User: The target is a DUF503 domain-containing protein from a Clostridiaceae bacterium: MKHRVLIAEVDIKLYESHSLKDKRKLRRKITDKMKASNNISLAETNQQELWDLIGLTIAYVAIDQSRAEKKAEKLENDICKILEQDGSGELIRYYTEII

The starting design is a 94-residue minibinder: GVDRHVEEARRVAEENPDFAPLYDAAVALREARRVLEAKGKLGERFYDNAVLLERLVRQAERAGRGPTARQLRRNRLNSRYLRDSALELIREAQ

Predicted starting complex, target first:
């Protein structure tokens, strides 16, 4: 039995962003909803200076490989659902690694 | 380097055409290297993309001929990202 760490690197592009305010609104919605439904560490780690891109990193400690893989799937689905319901952006990168 | 991963991506795409976007991204990144190198502009953004290429190629090799629909969707998404990033590097250098 060996614990794993899931790392997910996420980029989101806003369709019609005209300001950092537009970006901050979507970022806050994603961050809040993701943390409300997941026991994860999440931070904006890339694209901070760009108003049409959000770059996030997520970390999760899993009890085994299977749990890490299922969490990776759930996180991706949760992000896509938030974006579909919000309508202002799309997922453009979702890279995962399990250490 | 990039040349090795382009060859690896080519072989992966030959075995499974669903990985053609990965090969396209690898070729774009090789062109970005050539352009950036000629202008003395190789930097962190290029090397970050080279790491991503290596990671995507390894994931595709592990999946082999039997990737799940989810593995393919993620690979296509990330390959498109990589190709677009490489093209942007080229555009900015010119």
């Amino acid at each position: 039995m060996k614990h794993r760490v899931l790392i997910a690197e996420v980029d989101i592009k806003l369709y019609e962003s005209h300001s950092l305010k537009d970006k901050r609104k979507l970022r806050r919605k994603i961050t809040d909803k993701m943390k409300a439904s997941n026991n994860i560490s999440l931070a904006e780690t890339n694209q901070q200076e760009l108003w049409d891109l959000i770059g996030l990193t997520i970390a999760y400690v899993a009890i085994d490989q299977s749990r890490a893989e299922k969490k990776a799937e759930k996180l991706e689905n949760d992000i896509c659902k938030i974006l579909e319901q919000d309508g202002s952006g799309e997922l453009i990168r979702y890279y995962t690694e399990i250490i | 380097g990039v040349d090795r991963h382009v060859e690896e991506a080519r072989r992966v795409a030959e075995e499974n055409p669903d990985f053609a976007p990965l090969y396209d991204a690898a070729v774009a990144l090789r062109e970005a290297r050539r352009v950036l190198e000629a202008k003395g502009k190789l930097g962190e953004r290029f090397y970050d993309n080279a790491v991503l290429l290596e990671r995507l190629v390894r994931q595709a090799e592990r999946a082999g001929r039997g990737p799940t629909a989810r593995q393919l969707r993620r690979n296509r998404l990330n390959s498109r990202y990589l190709r677009d990033s490489a093209l942007e590097l080229i555009r900015e250098a010119q």

Where do they meet?

Expert: Binder helices 3 and 4 lie against the target strand running from L91 to E97. On helix 3, L52, R55, L56 and Q59 surround target Y95. On helix 4, L77, N78 and Y81 follow the strand, while R70, R73 and R74 reach toward E73 and E76 on a target helix. All structures and binding effects here are inferred by computation rather than observed.

User: Is R74S an upgrade?

Expert: No, it is predicted to be a large downgrade. Binder R74 forms a salt bridge with target E76, hydrogen-bonds to the A72 backbone and rests against Y94. Serine offers only a hydrogen bond to the target's Y94 backbone, and is probably too short to link helix and strand.

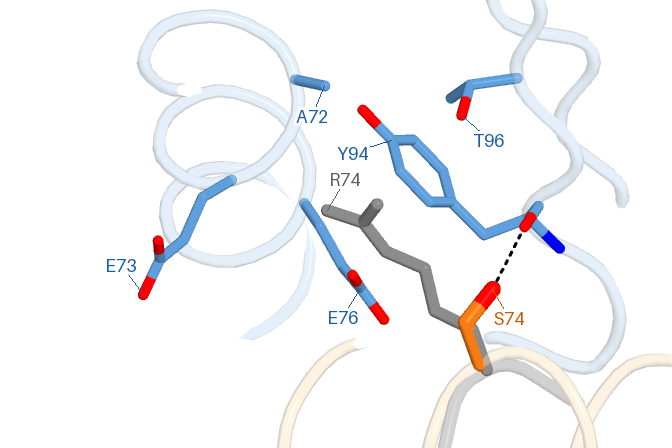
R74S, with the old side chain gray, the new one orange, and target residues including A72, E76 and Y94 blue. The close-ups each come from a single predicted structure, whose polar contacts are dashed; the discussion ignores those that don't recur across predictions.

User: I'd welcome your opinion on whether Y81W pushes affinity up or down.

Expert: Far down, by prediction. Binder Y81 hydrogen-bonds to target D11 and nestles against D11, I92 and R93. The tryptophan design has no reliable placement, perhaps because the larger ring fits poorly and lacks the hydroxyl.

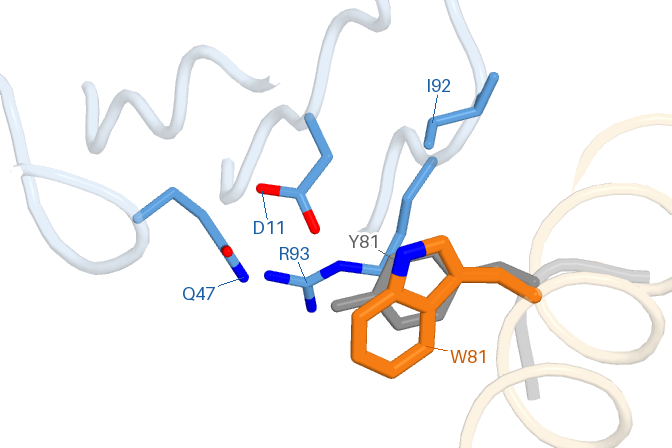
Y81W beside target D11, Q47, I92 and R93.

User: Which direction does binding move with R70H/R74D/N78F/Y81L?

Expert: Sharply downward in the prediction, with no trustworthy bound arrangement. The replacements remove the groups that pair with target E73 and E76 and hydrogen-bond to D11 and the Y94 backbone. Aspartate may also be repelled by the glutamates, but no single replacement can be blamed.

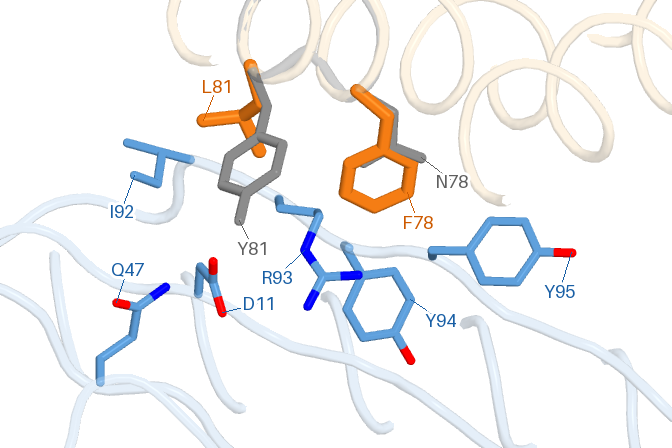
Y81L and N78F laid onto the parent's pose, near target D11, R93, Y94 and Y95.

User: After N78A, how well does this binder bind?

Expert: Much less well than before, the prediction suggests. Binder N78 hydrogen-bonds to the backbone of target Y94 and touches Y95. An alanine side chain cannot make that bond, which may be why this design cannot be placed with confidence.

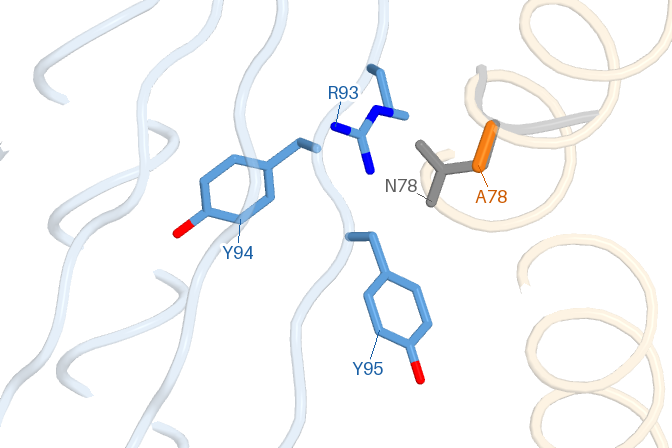
N78A laid onto the parent's pose, with target R93, Y94 and Y95.

User: Does R55K weaken the interaction between the binder and the target?

Expert: No, the modelled interaction tightens, and this design becomes the parent for what follows. Lysine keeps arginine's contact with target Y95 but loses its salt bridge to E9, so the contacts do not explain the gain.

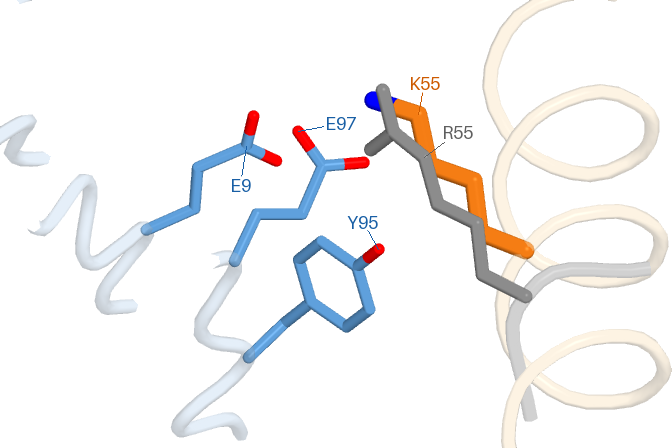
R55K near target E9, Y95 and E97.

User: Would L52V tighten or loosen the grip on the target?

Expert: It is expected to loosen it greatly. Binder L52 leans on target Y95, whereas the valine design has no dependable pose. The shorter side chain may fall short of the ring, and its beta-branching is less suited to a helix.

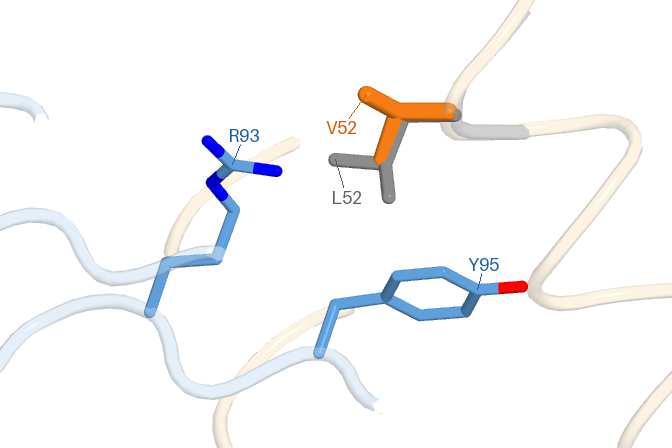
L52V laid onto the parent's pose, beside target R93 and Y95.

User: Is R74Y an upgrade?

Expert: No, a severe computed downgrade, leaving the binder's placement uncertain. Tyrosine is large but cannot reproduce arginine's salt bridge to target E76. Taken with serine, this suggests that the position needs both reach and positive charge.

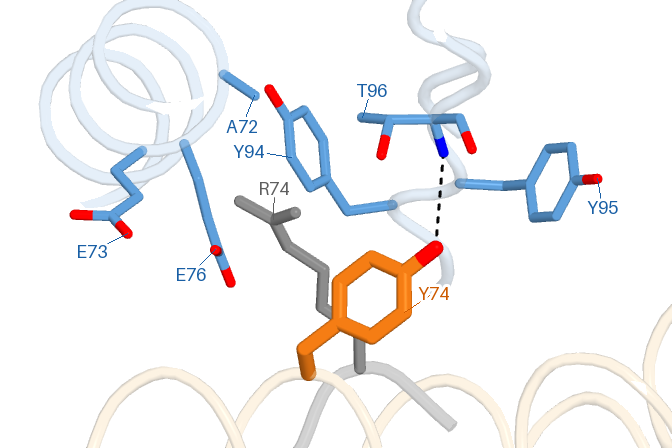
R74Y among target A72, E73, E76 and Y94.

User: In your opinion, does L52F push affinity up or down?

Expert: Up, by prediction, so L52F joins R55K in the parent. Leucine touches only target Y95, while phenylalanine also reaches R93. Its broad ring plausibly covers more of these side chains, which project from the same face of the strand.

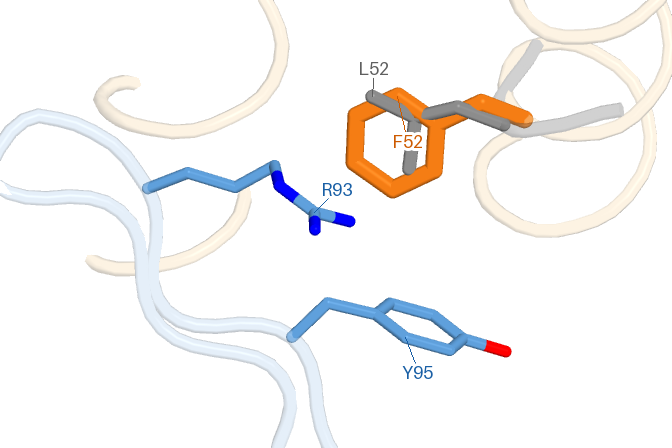
L52F beside target R93 and Y95.

User: Which way does binding move with A86S?

Expert: Nowhere; predicted binding stays about flat, and the parent is unchanged. Binder position 86 is on helix 4, but neither alanine nor serine there makes lasting contact with the target.

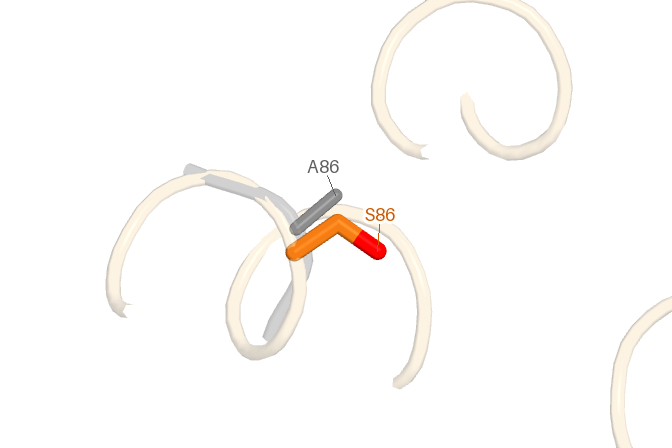
A86S, with no target residue close enough to draw.

User: After K55R/E61Q/R70T/R74K, how well does it bind?

Expert: Less well than the parent, according to the prediction. Arginine at binder position 55 keeps the target Y95 contact and E97 salt bridge that lysine has in this parent, and adds a bridge to E9. Position 61 stays out of the interface. Binder T70 only grazes target E73, giving up arginine's bridges to E73 and E76 and its hydrogen bond to N77.

Binder K74 still touches target Y94, but pairs with E73 instead of E76 and loses the A72 backbone bond. Meanwhile, binder R73 gains a bridge to target E76. Undoing R55K or disturbing position 74 could each contribute, though neither is isolated here.

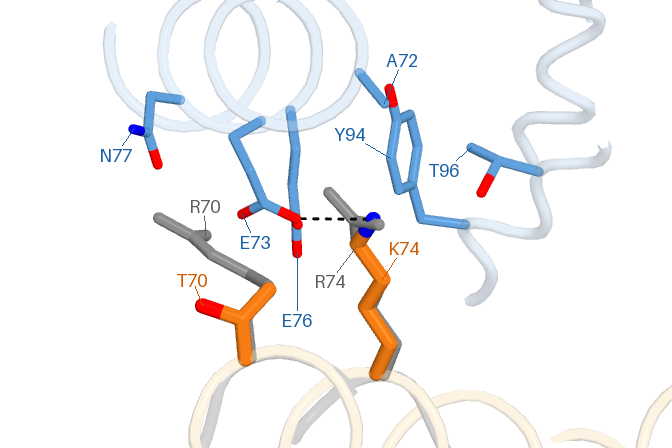
R74K and R70T near target A72, E73, E76, N77 and Y94.

User: Does E92A weaken the interaction?

Expert: No, the computed interaction is essentially unaffected, and the replacement is not kept. Binder position 92, near the end of helix 4, has no stable target contact either way. A salt bridge appears between binder R73 and target E76 without evident benefit.

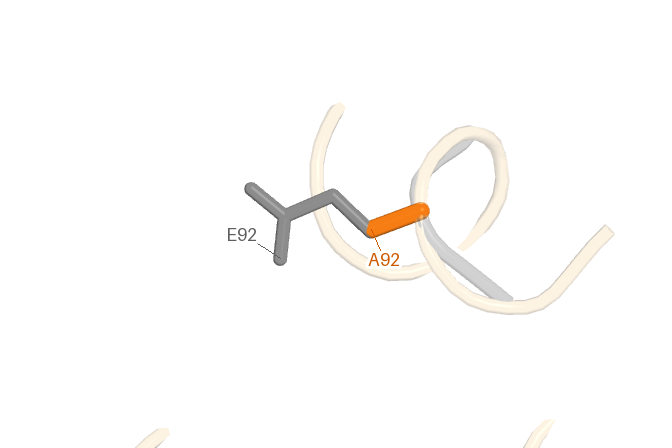
E92A, with no target residue within drawing distance.

User: Would H5S tighten or loosen the grip?

Expert: Neither, going by the prediction, so the parent stands. Position 5 belongs to binder helix 1, where neither histidine nor serine consistently meets the target.

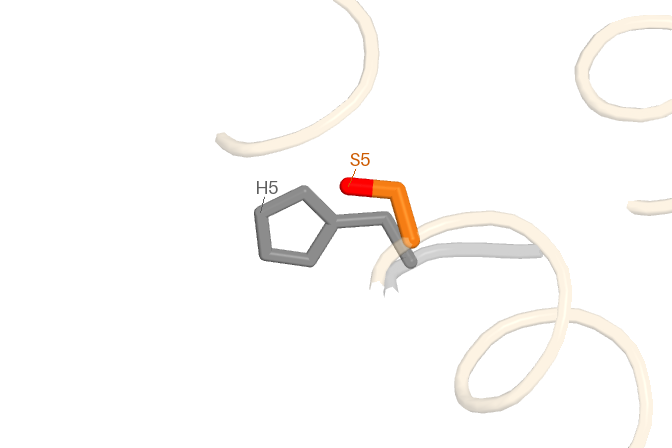
H5S, with no target residue near enough to show.

User: Is N75Q an upgrade?

Expert: No, more of a predicted sidegrade, and it is not carried forward. Although it sits next to R74 on the binder, N75 has no persistent target contact, and the longer glutamine gains none.

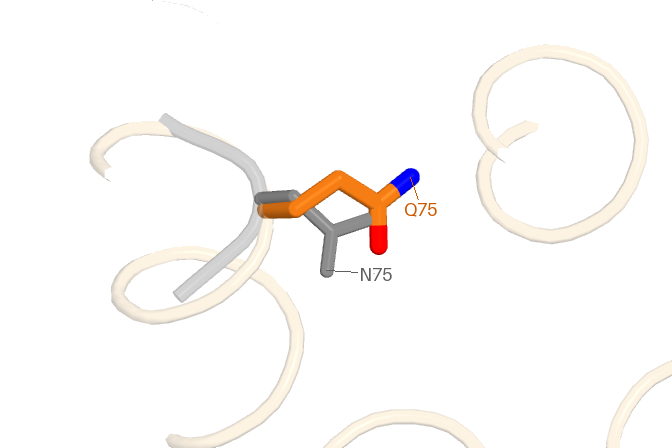
N75Q, without any target residue close enough to appear.

User: I'd welcome your view on whether Q59F pushes affinity up or down.

Expert: Down, as modelled. Binder Q59 lies against target Y95 and hydrogen-bonds to the T96 backbone. Phenylalanine cannot form that bond and holds no steady contact, suggesting that the amide matters. Elsewhere, binder K55 gains a bridge to target E9, and binder R74 loses its bond to the target's A72 backbone.

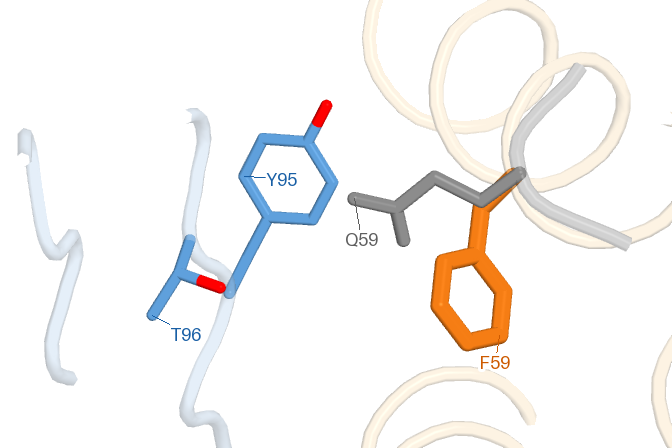
Q59F beside target Y95 and T96.

User: Which direction does binding move with K55Y?

Expert: Steeply downward, by prediction. Tyrosine keeps the contact with target Y95 and trades the E97 salt bridge for contact and a hydrogen bond with T96. Binder R70 also gains contact with target N77, and binder R74 a bridge to target E73. However, binder L56 and Q59 both leave target Y95, and Q59 loses its backbone bond to target T96. The new ring seems to make its contacts at its neighbors' expense.

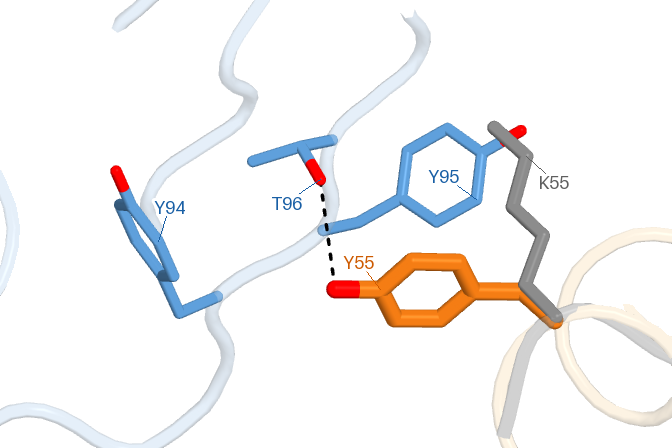
K55Y, with the parent laid onto the new pose, near target Y94, Y95 and T96.

User: After H5S/E61Q/R70T/L82I, how well does this binder bind?

Expert: It is expected to bind better than before, and all four replacements enter the parent. Binder positions 5, 61 and 82 have no regular target contact before or after. Binder T70 merely brushes target E73, losing arginine's polar links to E73, E76 and N77. Binder R73 gains a bridge to target E76, while binder R74 loses its bond to the target's A72 backbone.

These contacts do not account for the gain, and no replacement can claim it. H5S alone is neutral, and E61Q and R70T also occur in a design that fares worse.

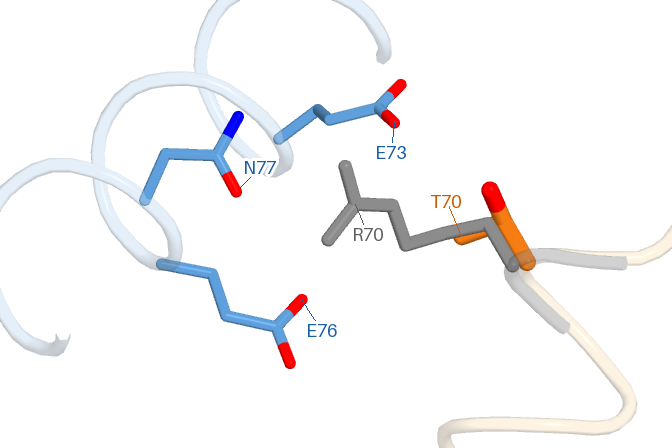
R70T near target E73, E76 and N77.

User: Does L56F weaken the interaction?

Expert: Yes, it weakens the predicted interaction. Both leucine and phenylalanine touch target Y95, and binder K55 gains a bridge to target E9, so the contacts give no clear reason. The bulkier ring may fit less comfortably among the binder residues gathered there.

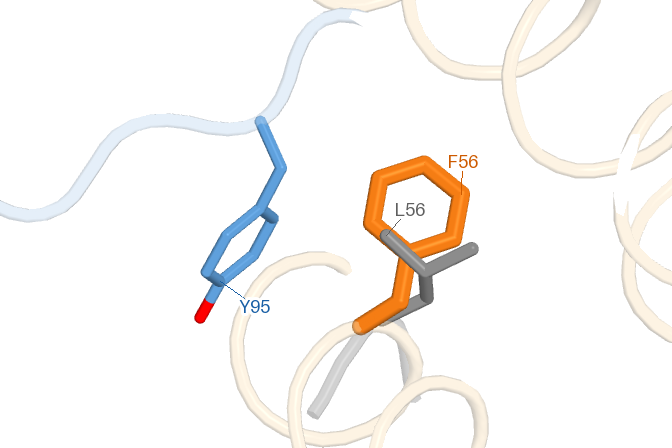
L56F beside target Y95.

User: Would F52Y/R73E/R74H/L77I tighten or loosen the grip?

Expert: Loosen it greatly, the prediction says, and no convincing complex emerges. In the parent, binder F52 covers target R93 and Y95, binder R73 and R74 pair with target E76, and binder L77 sits against target L91, I92 and R93. Swapping those arginines for glutamate and a mostly neutral histidine may turn attraction into repulsion, but the added hydroxyl and the altered branching could also contribute.

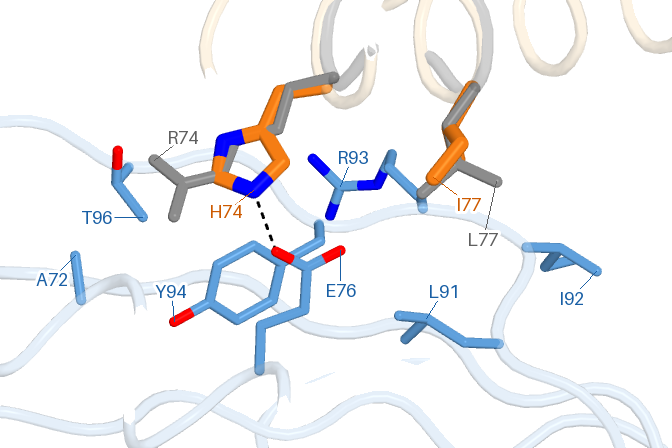
R74H and L77I near target E76, L91, I92, R93 and Y94.

User: Which design comes out best overall?

Expert: The one carrying H5S/L52F/R55K/E61Q/R70T/L82I, which is predicted to bind far better than the start and has a confidently modelled interface.

Its sequence is: GVDRSVEEARRVAEENPDFAPLYDAAVALREARRVLEAKGKLGERFYDNAVFLEKLVRQAQRAGRGPTATQLRRNRLNSRYIRDSALELIREAQ

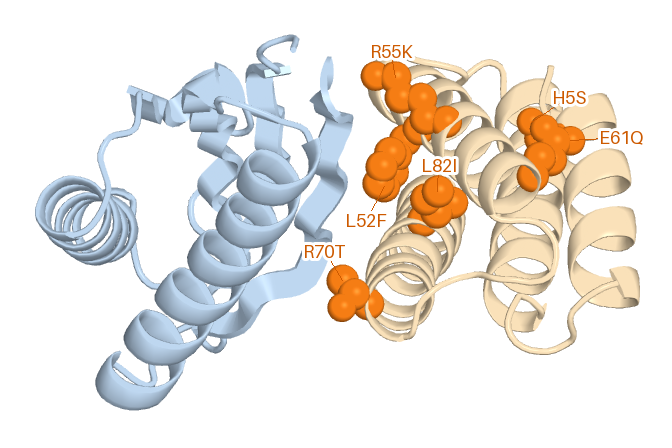
The whole final complex, with the target pale blue, the binder pale orange and side chains that differ from the start as orange spheres.

User: What does this target want from a binder?

Expert: The predictions favor a close fit around target Y95, supplied by binder F52, K55, L56 and Q59. Position 52 does best with phenylalanine and poorly with valine, but aromatic replacements at 55, 56 and 59 all lose ground. At 55, lysine is preferred to arginine.

They also favor amides that hydrogen-bond to the strand's backbone, with binder Q59 meeting target T96 and binder N78 meeting target Y94. Further along, binder L77 supplies nonpolar contact with target L91 to R93, though it is never varied alone. Binder Y81 bonds to target D11, and tryptophan is a poor substitute.

At the target helix, the favored design offers R73 and R74 to target E76, while position 70 can do without arginine in at least one combination. Single replacements away from the interface make little difference. The changes to avoid, on these predictions, are removing the backbone-binding amides, crowding target Y95 with further rings, and giving up the long, positive side chain at binder position 74.